The starting design was a 77-residue helical minibinder, modelled against a non-LTR retroelement reverse transcriptase from Solanoideae, possibly a single domain of that protein.

Target sequence: MWLQLQNRLNTTDRLKKWGLDIELKCVLCRLHLESRDHMYTRCPYSQQVWSKLLQWIQFVQAPYNNWSQYVLGIIDAAKGKTPTAQIFKLVYTEYVYAIWIERNHRIFEKDSRTWESLAREIAYICCVRASQKTMQAIHQFAF

Starting binder sequence: NKLKKKIKELLEEQDELVDELEEEGADMDEFEMAIIAVYVILGGDEDDDDEDDLELAIEYMEMYIDMFKDMLKFLKQ

Structure prediction before any mutation:
């Protein structure tokens, strides 16, 4: 089972073939070429959302210089059963989903939200989805 | 394990949907993030047996699958 999941991650070439490097500007910020790396590590829109969420949960993210360091840092922050790690993985996974949904809305439905509104919605959803144990810890943070 | 069996089933369903989306010309770069998100939930641990982690992974995988189905429906219009 986990070997199959790891094989999906190791097929980056397959995914890159589908996401040809077309000179399309990112629909979130409209400043730079769209790519996975841009959308999650450099896009001003996404970074404002993520920075607000990190501030909300009082988390200091490790610096990174490339995609591999970024992903490894996220995995390291999500490891373990501490309230901090459990909150981080919940917030990160909702953030990833929400950015993708916002991108799709802008592309397919031509509907958009400000980064402030999206950040607030992510925080709300995280509070709704949190387990009872995590819910007590997450309530201590003021958005 | 029942939850791990469900995750395997969802991975297979996701693979089929991604293949269909590629046939419709979708840009698939972001589908890597669906896989990364599951791996992050599990802390990069191949043997994570924590039910909360597994249930969270299943929940987000189902959400991604629903999103892929909506994209496919839109592209086939």
């Amino acid at each position: 089972m986990w070997l199959q999941l790891q094989n999906r991650l190791n097929t980056t070439d397959r995914l890159k073939k589908w996401g040809l490097d077309i000179e399309l500007k990112c629909v979130l910020c409209r400043l730079h070429l769209e790519s996975r790396d841009h959308m999650y590590t450099r896009c001003p829109y996404s970074q404002q959302v993520w920075s607000k969420l990190l501030q909300w949960i009082q988390f200091v993210q490790a610096p990174y210089n490339n995609w591999s360091q970024y992903v490894l840092g996220i995995i390291d922050a999500a490891k373990g059963k501490t309230p901090t790690a459990q909150i981080f993985k919940l917030v990160y996974t909702e953030y990833v989903y929400a950015i993708w949904i916002e991108r799709n809305h802008r592309i397919f439905e031509k509907d958009s939200r400000t980064w402030e509104s999206l950040a607030r919605e992510i925080a709300y959803i995280c509070c709704v989805r949190a387990s009872q144990k995590t819910m007590q810890a997450i309530h201590q943070f003021a958005f | 394990n029942k939850l791990k069996k469900k995750i395997k089933e969802l991975l297979e369903e996701q693979d089929e949907l991604v293949d269909e989306l590629e046939e419709e010309g979708a840009d698939m770069d972001e589908f890597e993030m669906a896989i990364i998100a599951v791996y992050v939930i599990l802390g990069g641990d191949e043997d994570d047996d924590d039910e909360d982690d597994l249930e969270l992974a299943i929940e987000y995988m189902e959400m991604y699958i629903d999103m892929f189905k909506d994209m496919l429906k839109f592209l086939k219009q």

The binder's first helix lay against target Met1, Leu5 and Arg8. Its second helix set Met33, Ile35, Ile36, Tyr39, Val40 and Ile41 against a largely hydrophobic stretch of the target, while its third ran past target Tyr97, Trp100 and Phe108. Acidic binder residues paired with target arginines and lysines around these contacts. All structures and binding outcomes here were computed predictions, and none was measured.

## Round 1

One would have expected the Tyr60→Arg/Leu75→Phe variant to bind more weakly than the parent sequence, at this point the starting design. Binder Tyr60, in the third helix, had rested against target Thr93, Glu94, Tyr97 and Arg129 and hydrogen-bonded to Glu94. Arginine reached only target Leu90, and the binder shifted. Position 75 had been marginal, so the lost ring seemed the likelier cause.

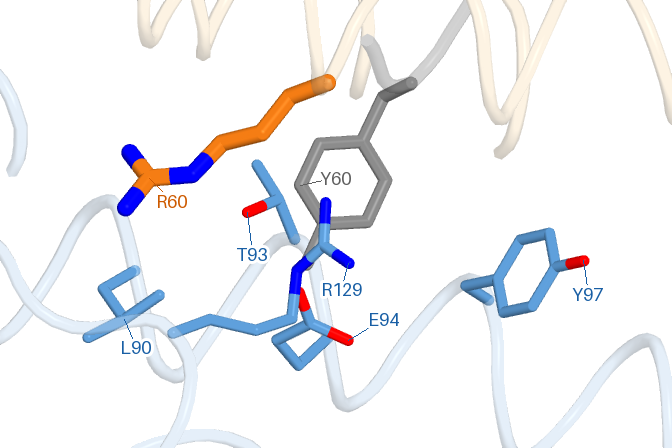
Binder Tyr60→Arg, with the old side chain in gray, the new one in orange, and target residues including Leu90, Glu94 and Tyr97 in blue. Dashes in these pictures mark polar contacts in a single prediction; the description keeps to bonds found in a majority of the models.

## Round 2

Predicted affinity after Asp27→Asn/Leu42→Tyr was about unchanged, and the parent sequence stayed. Binder loop position 27 went from no stable contact to brushing target Glu34. At binder position 42, leucine's contact with target Trp2 gave way to a glancing one between tyrosine and target Met1. The binder moved, with gains and losses that may have cancelled.

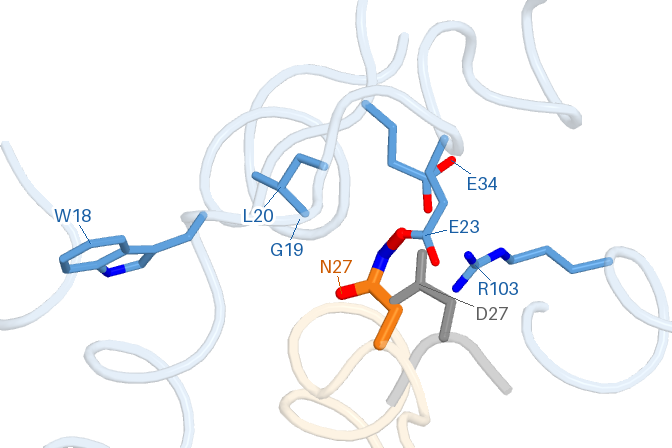
Binder Asp27→Asn near target Glu23, Glu34 and Arg103.

## Round 3

Next came Phe31→Ala/Met33→Phe, which made little difference to modelled binding and was not kept. In the second helix, binder Ala31 still touched target Trp100, suggesting that a ring was dispensable there. Binder Phe33 retained methionine's contacts with target Arg36 and Tyr40 but no longer reached Trp67 or Val96.

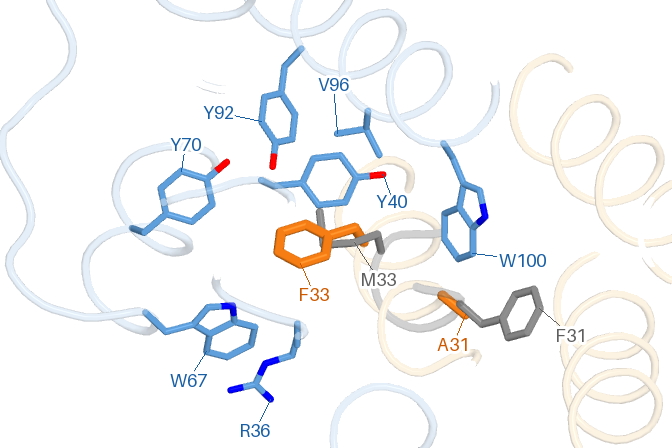
Binder Phe31→Ala/Met33→Phe with target Arg36, Tyr40, Trp67 and Trp100.

## Round 4

The Asp50→Tyr/Tyr60→Arg variant was expected to bind far more weakly than the parent sequence. Binder loop residue Asp50 had formed a salt bridge with target Lys81, whereas tyrosine found no lasting partner. Binder Arg60 paired with target Glu94 but gave up the packing against Thr93, Tyr97 and Arg129. The binder shifted, and although its Asp47 took over Lys81, this evidently did not make up the loss.

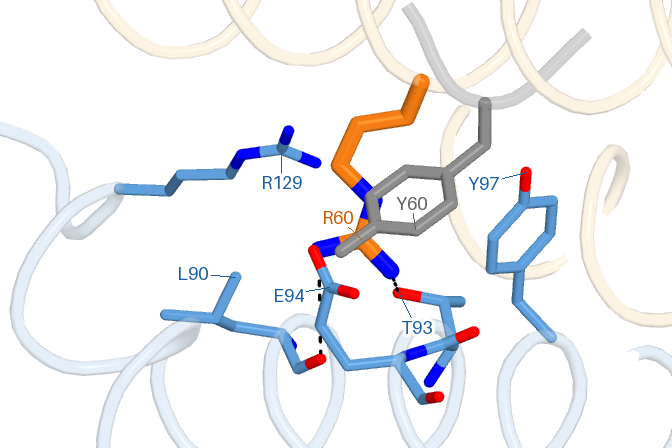
Binder Tyr60→Arg with target Leu90, Glu94 and Arg129.

## Round 5

With Lys5→Glu/Glu32→Leu, predicted affinity was reduced. Binder position 5 had no steady hold on the target in either form. Binder Glu32 had made a salt bridge to target Arg36, while leucine only grazed Leu9 and Arg36. Removing the negative charge beside that arginine was the probable cost.

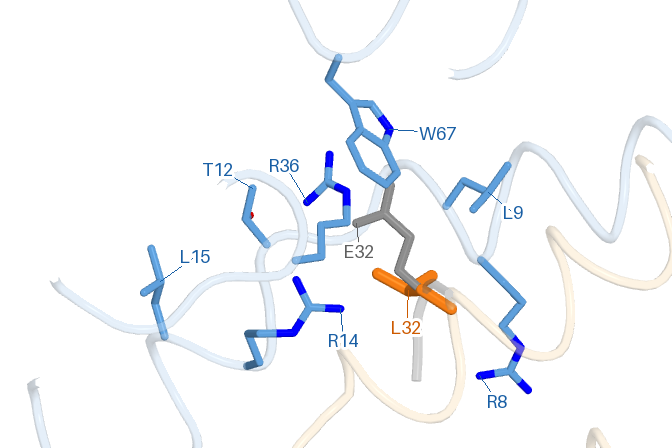
Binder Glu32→Leu near target Leu9, Thr12 and Arg36.

## Round 6

The next pair, Ile41→Ser/Leu75→Thr, hurt modelled binding. Binder Ile41 had leaned on target Thr93 and made a backbone hydrogen bond to target Lys89. The small, polar serine scarcely reached either, and the nearby salt bridge from binder Asp50 to target Lys81 also disappeared. Position 75 lost only a faint contact with target Phe108, which pointed to position 41 as the more important change.

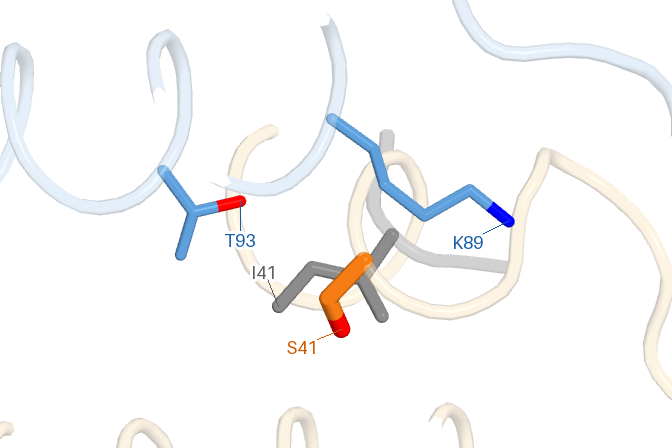
Binder Ile41→Ser beside target Lys89 and Thr93.

## Round 7

One would have expected Glu32→Ala/Ile35→Val to bind less tightly than the parent sequence. Alanine at binder position 32 could neither reach nor pair with target Arg36, echoing the loss in round 5. Binder Val35, one carbon smaller than isoleucine, kept target Arg8 and Leu9 but let go of Leu5. Either loss could have contributed.

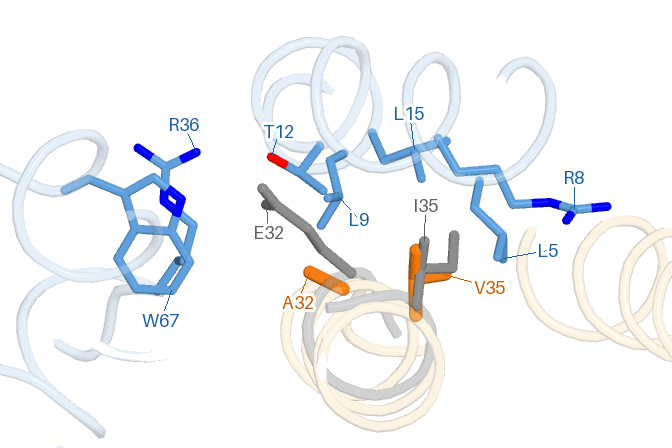
Binder Glu32→Ala/Ile35→Val with target Leu5, Arg8, Leu9 and Arg36.

## Round 8

Predicted affinity after Asp29→Glu/Met67→Glu was improved, and this variant became the parent sequence. Binder Asp29, early in the second helix, had hardly reached target Arg36. The longer glutamate lay against that residue and hydrogen-bonded to its backbone. In the third helix, binder Glu67 preserved methionine's packing on target Trp100 and Ile101 and added a hydrogen bond to Asn104. Both side chains seemed to combine useful reach with a polar tip, though their contributions were not separated.

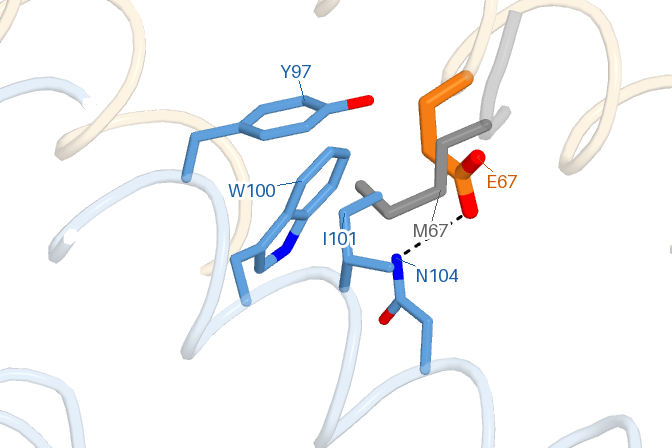
Binder Met67→Glu with target Trp100, Ile101 and Asn104.

## Round 9

Then came Glu32→Asp/Tyr39→Ile, which helped modelled binding and was carried forward into a new parent sequence. Binder Asp32 held the salt bridge to target Arg36 while gaining contact with Leu9 and a hydrogen bond to Thr12. Binder Ile39 kept tyrosine's contact with target Ile75 and also reached Trp2. The smaller side chains may have let the second helix settle more snugly, as binder Ile35 also regained an earlier contact with target Leu9.

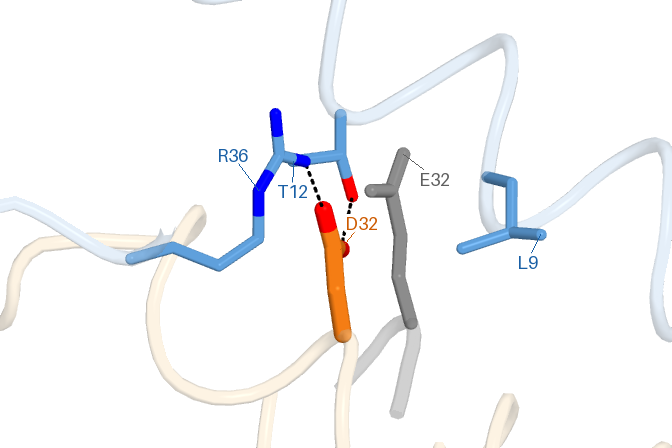
Binder Glu32→Asp with target Leu9, Thr12 and Arg36.

## Round 10

The Glu30→Met/Tyr60→Arg variant was expected to bind much more weakly than the new parent sequence. Binder Met30 traded a salt bridge with target Arg103 for broad packing that included Met39, Tyr40 and Trp100. Binder Arg60 made polar bonds to target Leu90, Thr93 and Glu94, but lost Tyr97 and brought its positive charge close to Arg129. The binder shifted and its first helix lost contacts, which may have outweighed the new bonds.

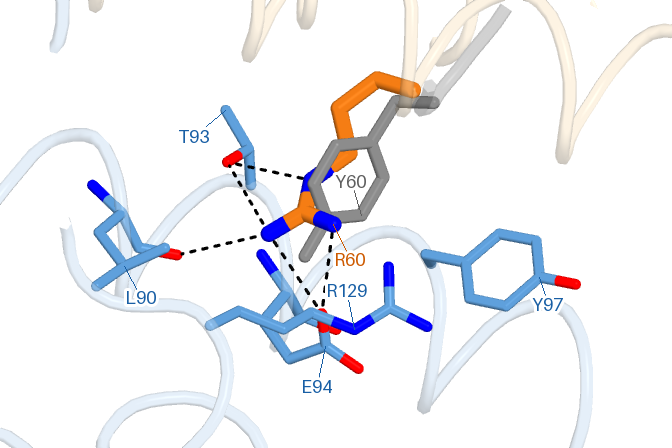
Binder Tyr60→Arg among target Leu90, Thr93, Glu94 and Arg129.

## Round 11

After Asp53→Glu/Met63→Lys, computed affinity was lower. Binder Glu53 maintained the salt bridges to target Lys81 and Lys89 and added a hydrogen bond to Gln86. Binder Met63 had packed against target Tyr97 and Arg129. Lysine still touched the tyrosine but placed a positive charge near the arginine, making repulsion a plausible explanation.

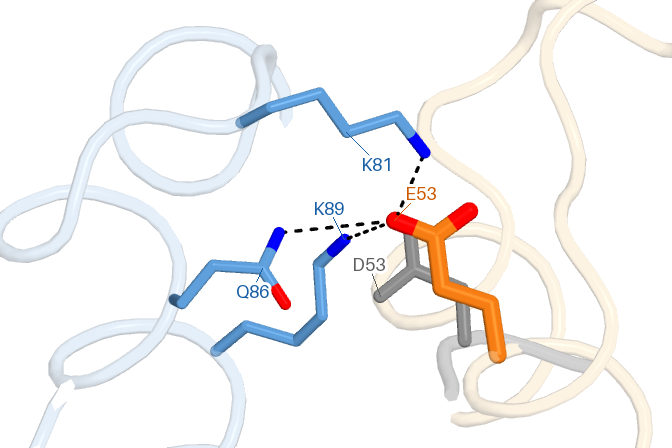
Binder Asp53→Glu with target Lys81, Gln86 and Lys89.

## Round 12

The pair Glu30→Met/Asp32→Glu left modelled binding essentially where it was, so the parent sequence stood. Binder Met30 again exchanged the salt bridge to target Arg103 for packing, and removed a negative charge from beside target Glu34. Binder Glu32 kept target Arg36 but lost Leu9 and Thr12. The effects may have offset each other, and the tolerance of Met30 here cast suspicion on Arg60 in round 10.

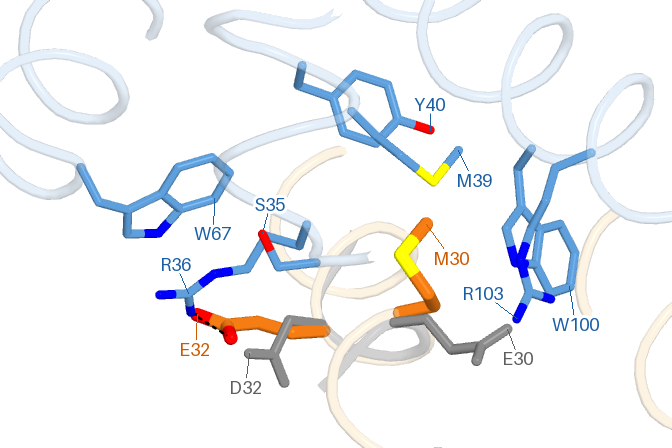
Binder Glu30→Met/Asp32→Glu with target Arg36, Met39, Trp100 and Arg103.

## Round 13

One would have expected the Met33→Pro/Ala34→Gln variant to bind far less tightly than the parent sequence. Binder Pro33 touched target Tyr40 and Trp100 but lost Arg36, Trp67 and Val96, while position 34 only skimmed target Arg8 before and after. Proline lacks the backbone NH needed for helical hydrogen bonding and may have distorted the second helix. Consistent with that, binder Glu29 and Asp32 lost their hydrogen bonds to the target.

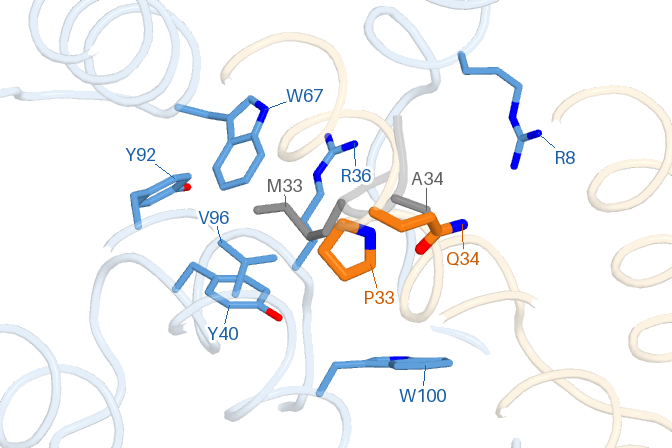
Binder Met33→Pro/Ala34→Gln with target Arg8, Tyr40, Trp67 and Trp100.

## Round 14

Predicted affinity after Ala26→Glu/Tyr60→Arg was reduced. Binder Glu26 gave a previously unengaged loop position a salt bridge to target Arg103. Binder Arg60 paired with target Glu94, but once more left Tyr97 and sat near the like-charged Arg129. The new salt bridges apparently could not substitute for the tyrosine's fit.

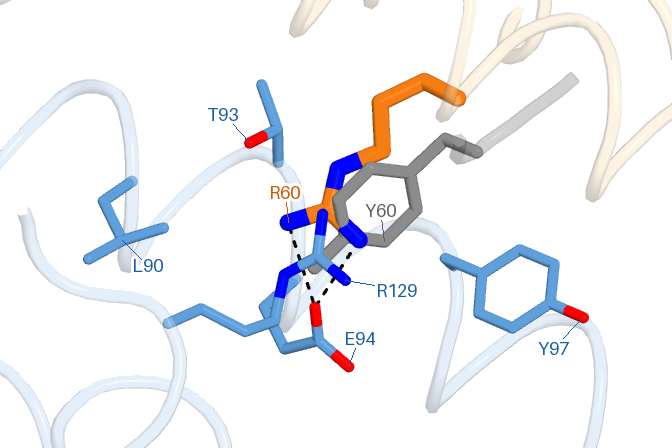
Binder Tyr60→Arg with target Glu94, Tyr97 and Arg129.

## Round 15

Next was Tyr64→Glu/Glu67→Asn, which badly hurt modelled binding. Binder Tyr64 had lain against both target Tyr97 and Trp100, whereas glutamate touched only the tryptophan. The shorter binder Asn67 lost target Ile101 and the hydrogen bond to Asn104. Together they probably left this aromatic patch poorly covered, and farther off, binder Glu29 lost its bonds to target Arg36.

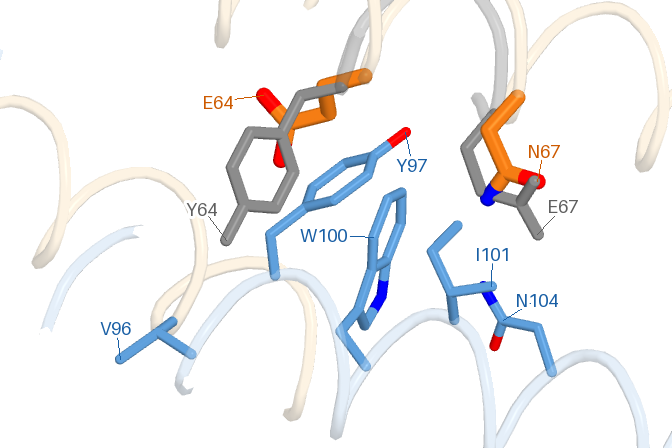
Binder Tyr64→Glu/Glu67→Asn with target Tyr97, Trp100, Ile101 and Asn104.

## Round 16

The Val18→Glu/Ile35→Leu variant was expected to bind more weakly than the parent sequence. Binder Glu18, in the first helix, gained a salt bridge to target Arg8. Binder Leu35 kept target Leu5 and Arg8 but lost Leu9. As with valine in round 7, part of isoleucine's footprint went missing, suggesting that shape mattered here as well as hydrophobicity.

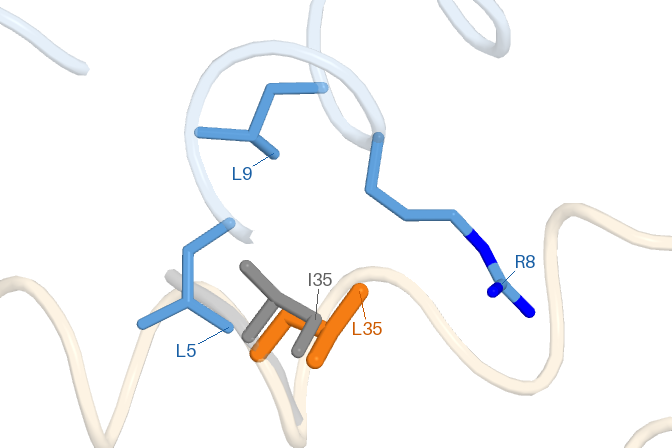
Binder Ile35→Leu with target Leu5, Arg8 and Leu9.

## Round 17

With Tyr60→His/Met71→Leu, computed affinity fell. Binder His60 preserved the hydrogen bond to target Glu94 and contact with Thr93, but its smaller ring missed Tyr97. Binder Leu71 held target Phe108 without spanning to Trp100 as methionine had. Each replacement thus gave up an aromatic neighbour, a likely reason for the decline.

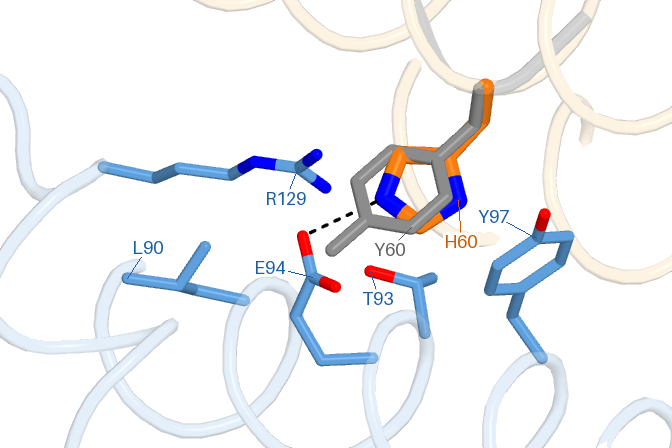
Binder Tyr60→His with target Thr93, Glu94 and Tyr97.

## Round 18

The pair Asp53→Tyr/Tyr64→Val greatly weakened modelled binding. Binder Tyr53 lay against target Gln86 and Lys89 but could not make aspartate's salt bridges to Lys81 and Lys89. Binder Val64 still touched target Tyr97 and Trp100, though with a much smaller side chain. Lost charge pairing and thinner packing could both have mattered.

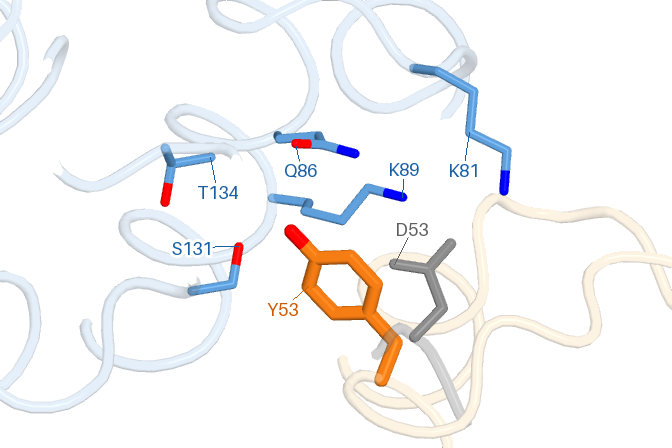
Binder Asp53→Tyr near target Lys81, Gln86 and Lys89.

## The final design

The best design was the parent sequence from round 9, carrying Asp29→Glu/Glu32→Asp/Tyr39→Ile/Met67→Glu. It was predicted to bind far better than the starting design, and its interface was modelled with confidence.

Final binder sequence: NKLKKKIKELLEEQDELVDELEEEGADMEEFDMAIIAVIVILGGDEDDDDEDDLELAIEYMEMYIDEFKDMLKFLKQ

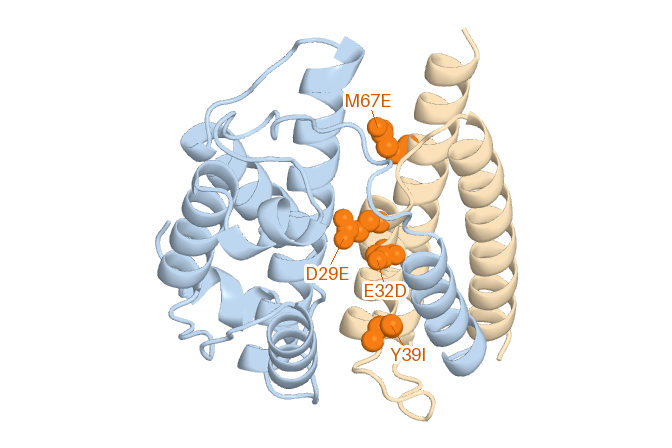
The whole final complex, with the target in pale blue, the binder in pale orange, and side chains that differ from the start as orange spheres.

## What the target favored

Because replacements came in pairs, preferences at single positions remained inferences. The predictions favored an unbroken second helix with a well-fitted hydrophobic face: binder Met33 or possibly phenylalanine against target Tyr40, Ile35 across target Leu5, Arg8 and Leu9, Ile39 against target Trp2 and Ile75, and Ile41 against target Thr93.

Along the third helix, they favored tyrosines at binder positions 60 and 64 and side chains with reach at 63, 67 and 71, covering target Tyr97, Trp100, Ile101 and Phe108. Every replacement of Tyr60 lost contact with target Tyr97 and came with weaker predicted binding. Binder Glu67 offered both packing and a hydrogen bond to target Asn104.

Around this core, the predictions favored acids at binder positions 29 and 32 for target Arg36, and at 50 and 53 for target Lys81 and Lys89. They weighed against removing those charges, placing a positive charge near target Arg129, putting proline in the second helix, or giving up close packing in exchange for an extra salt bridge.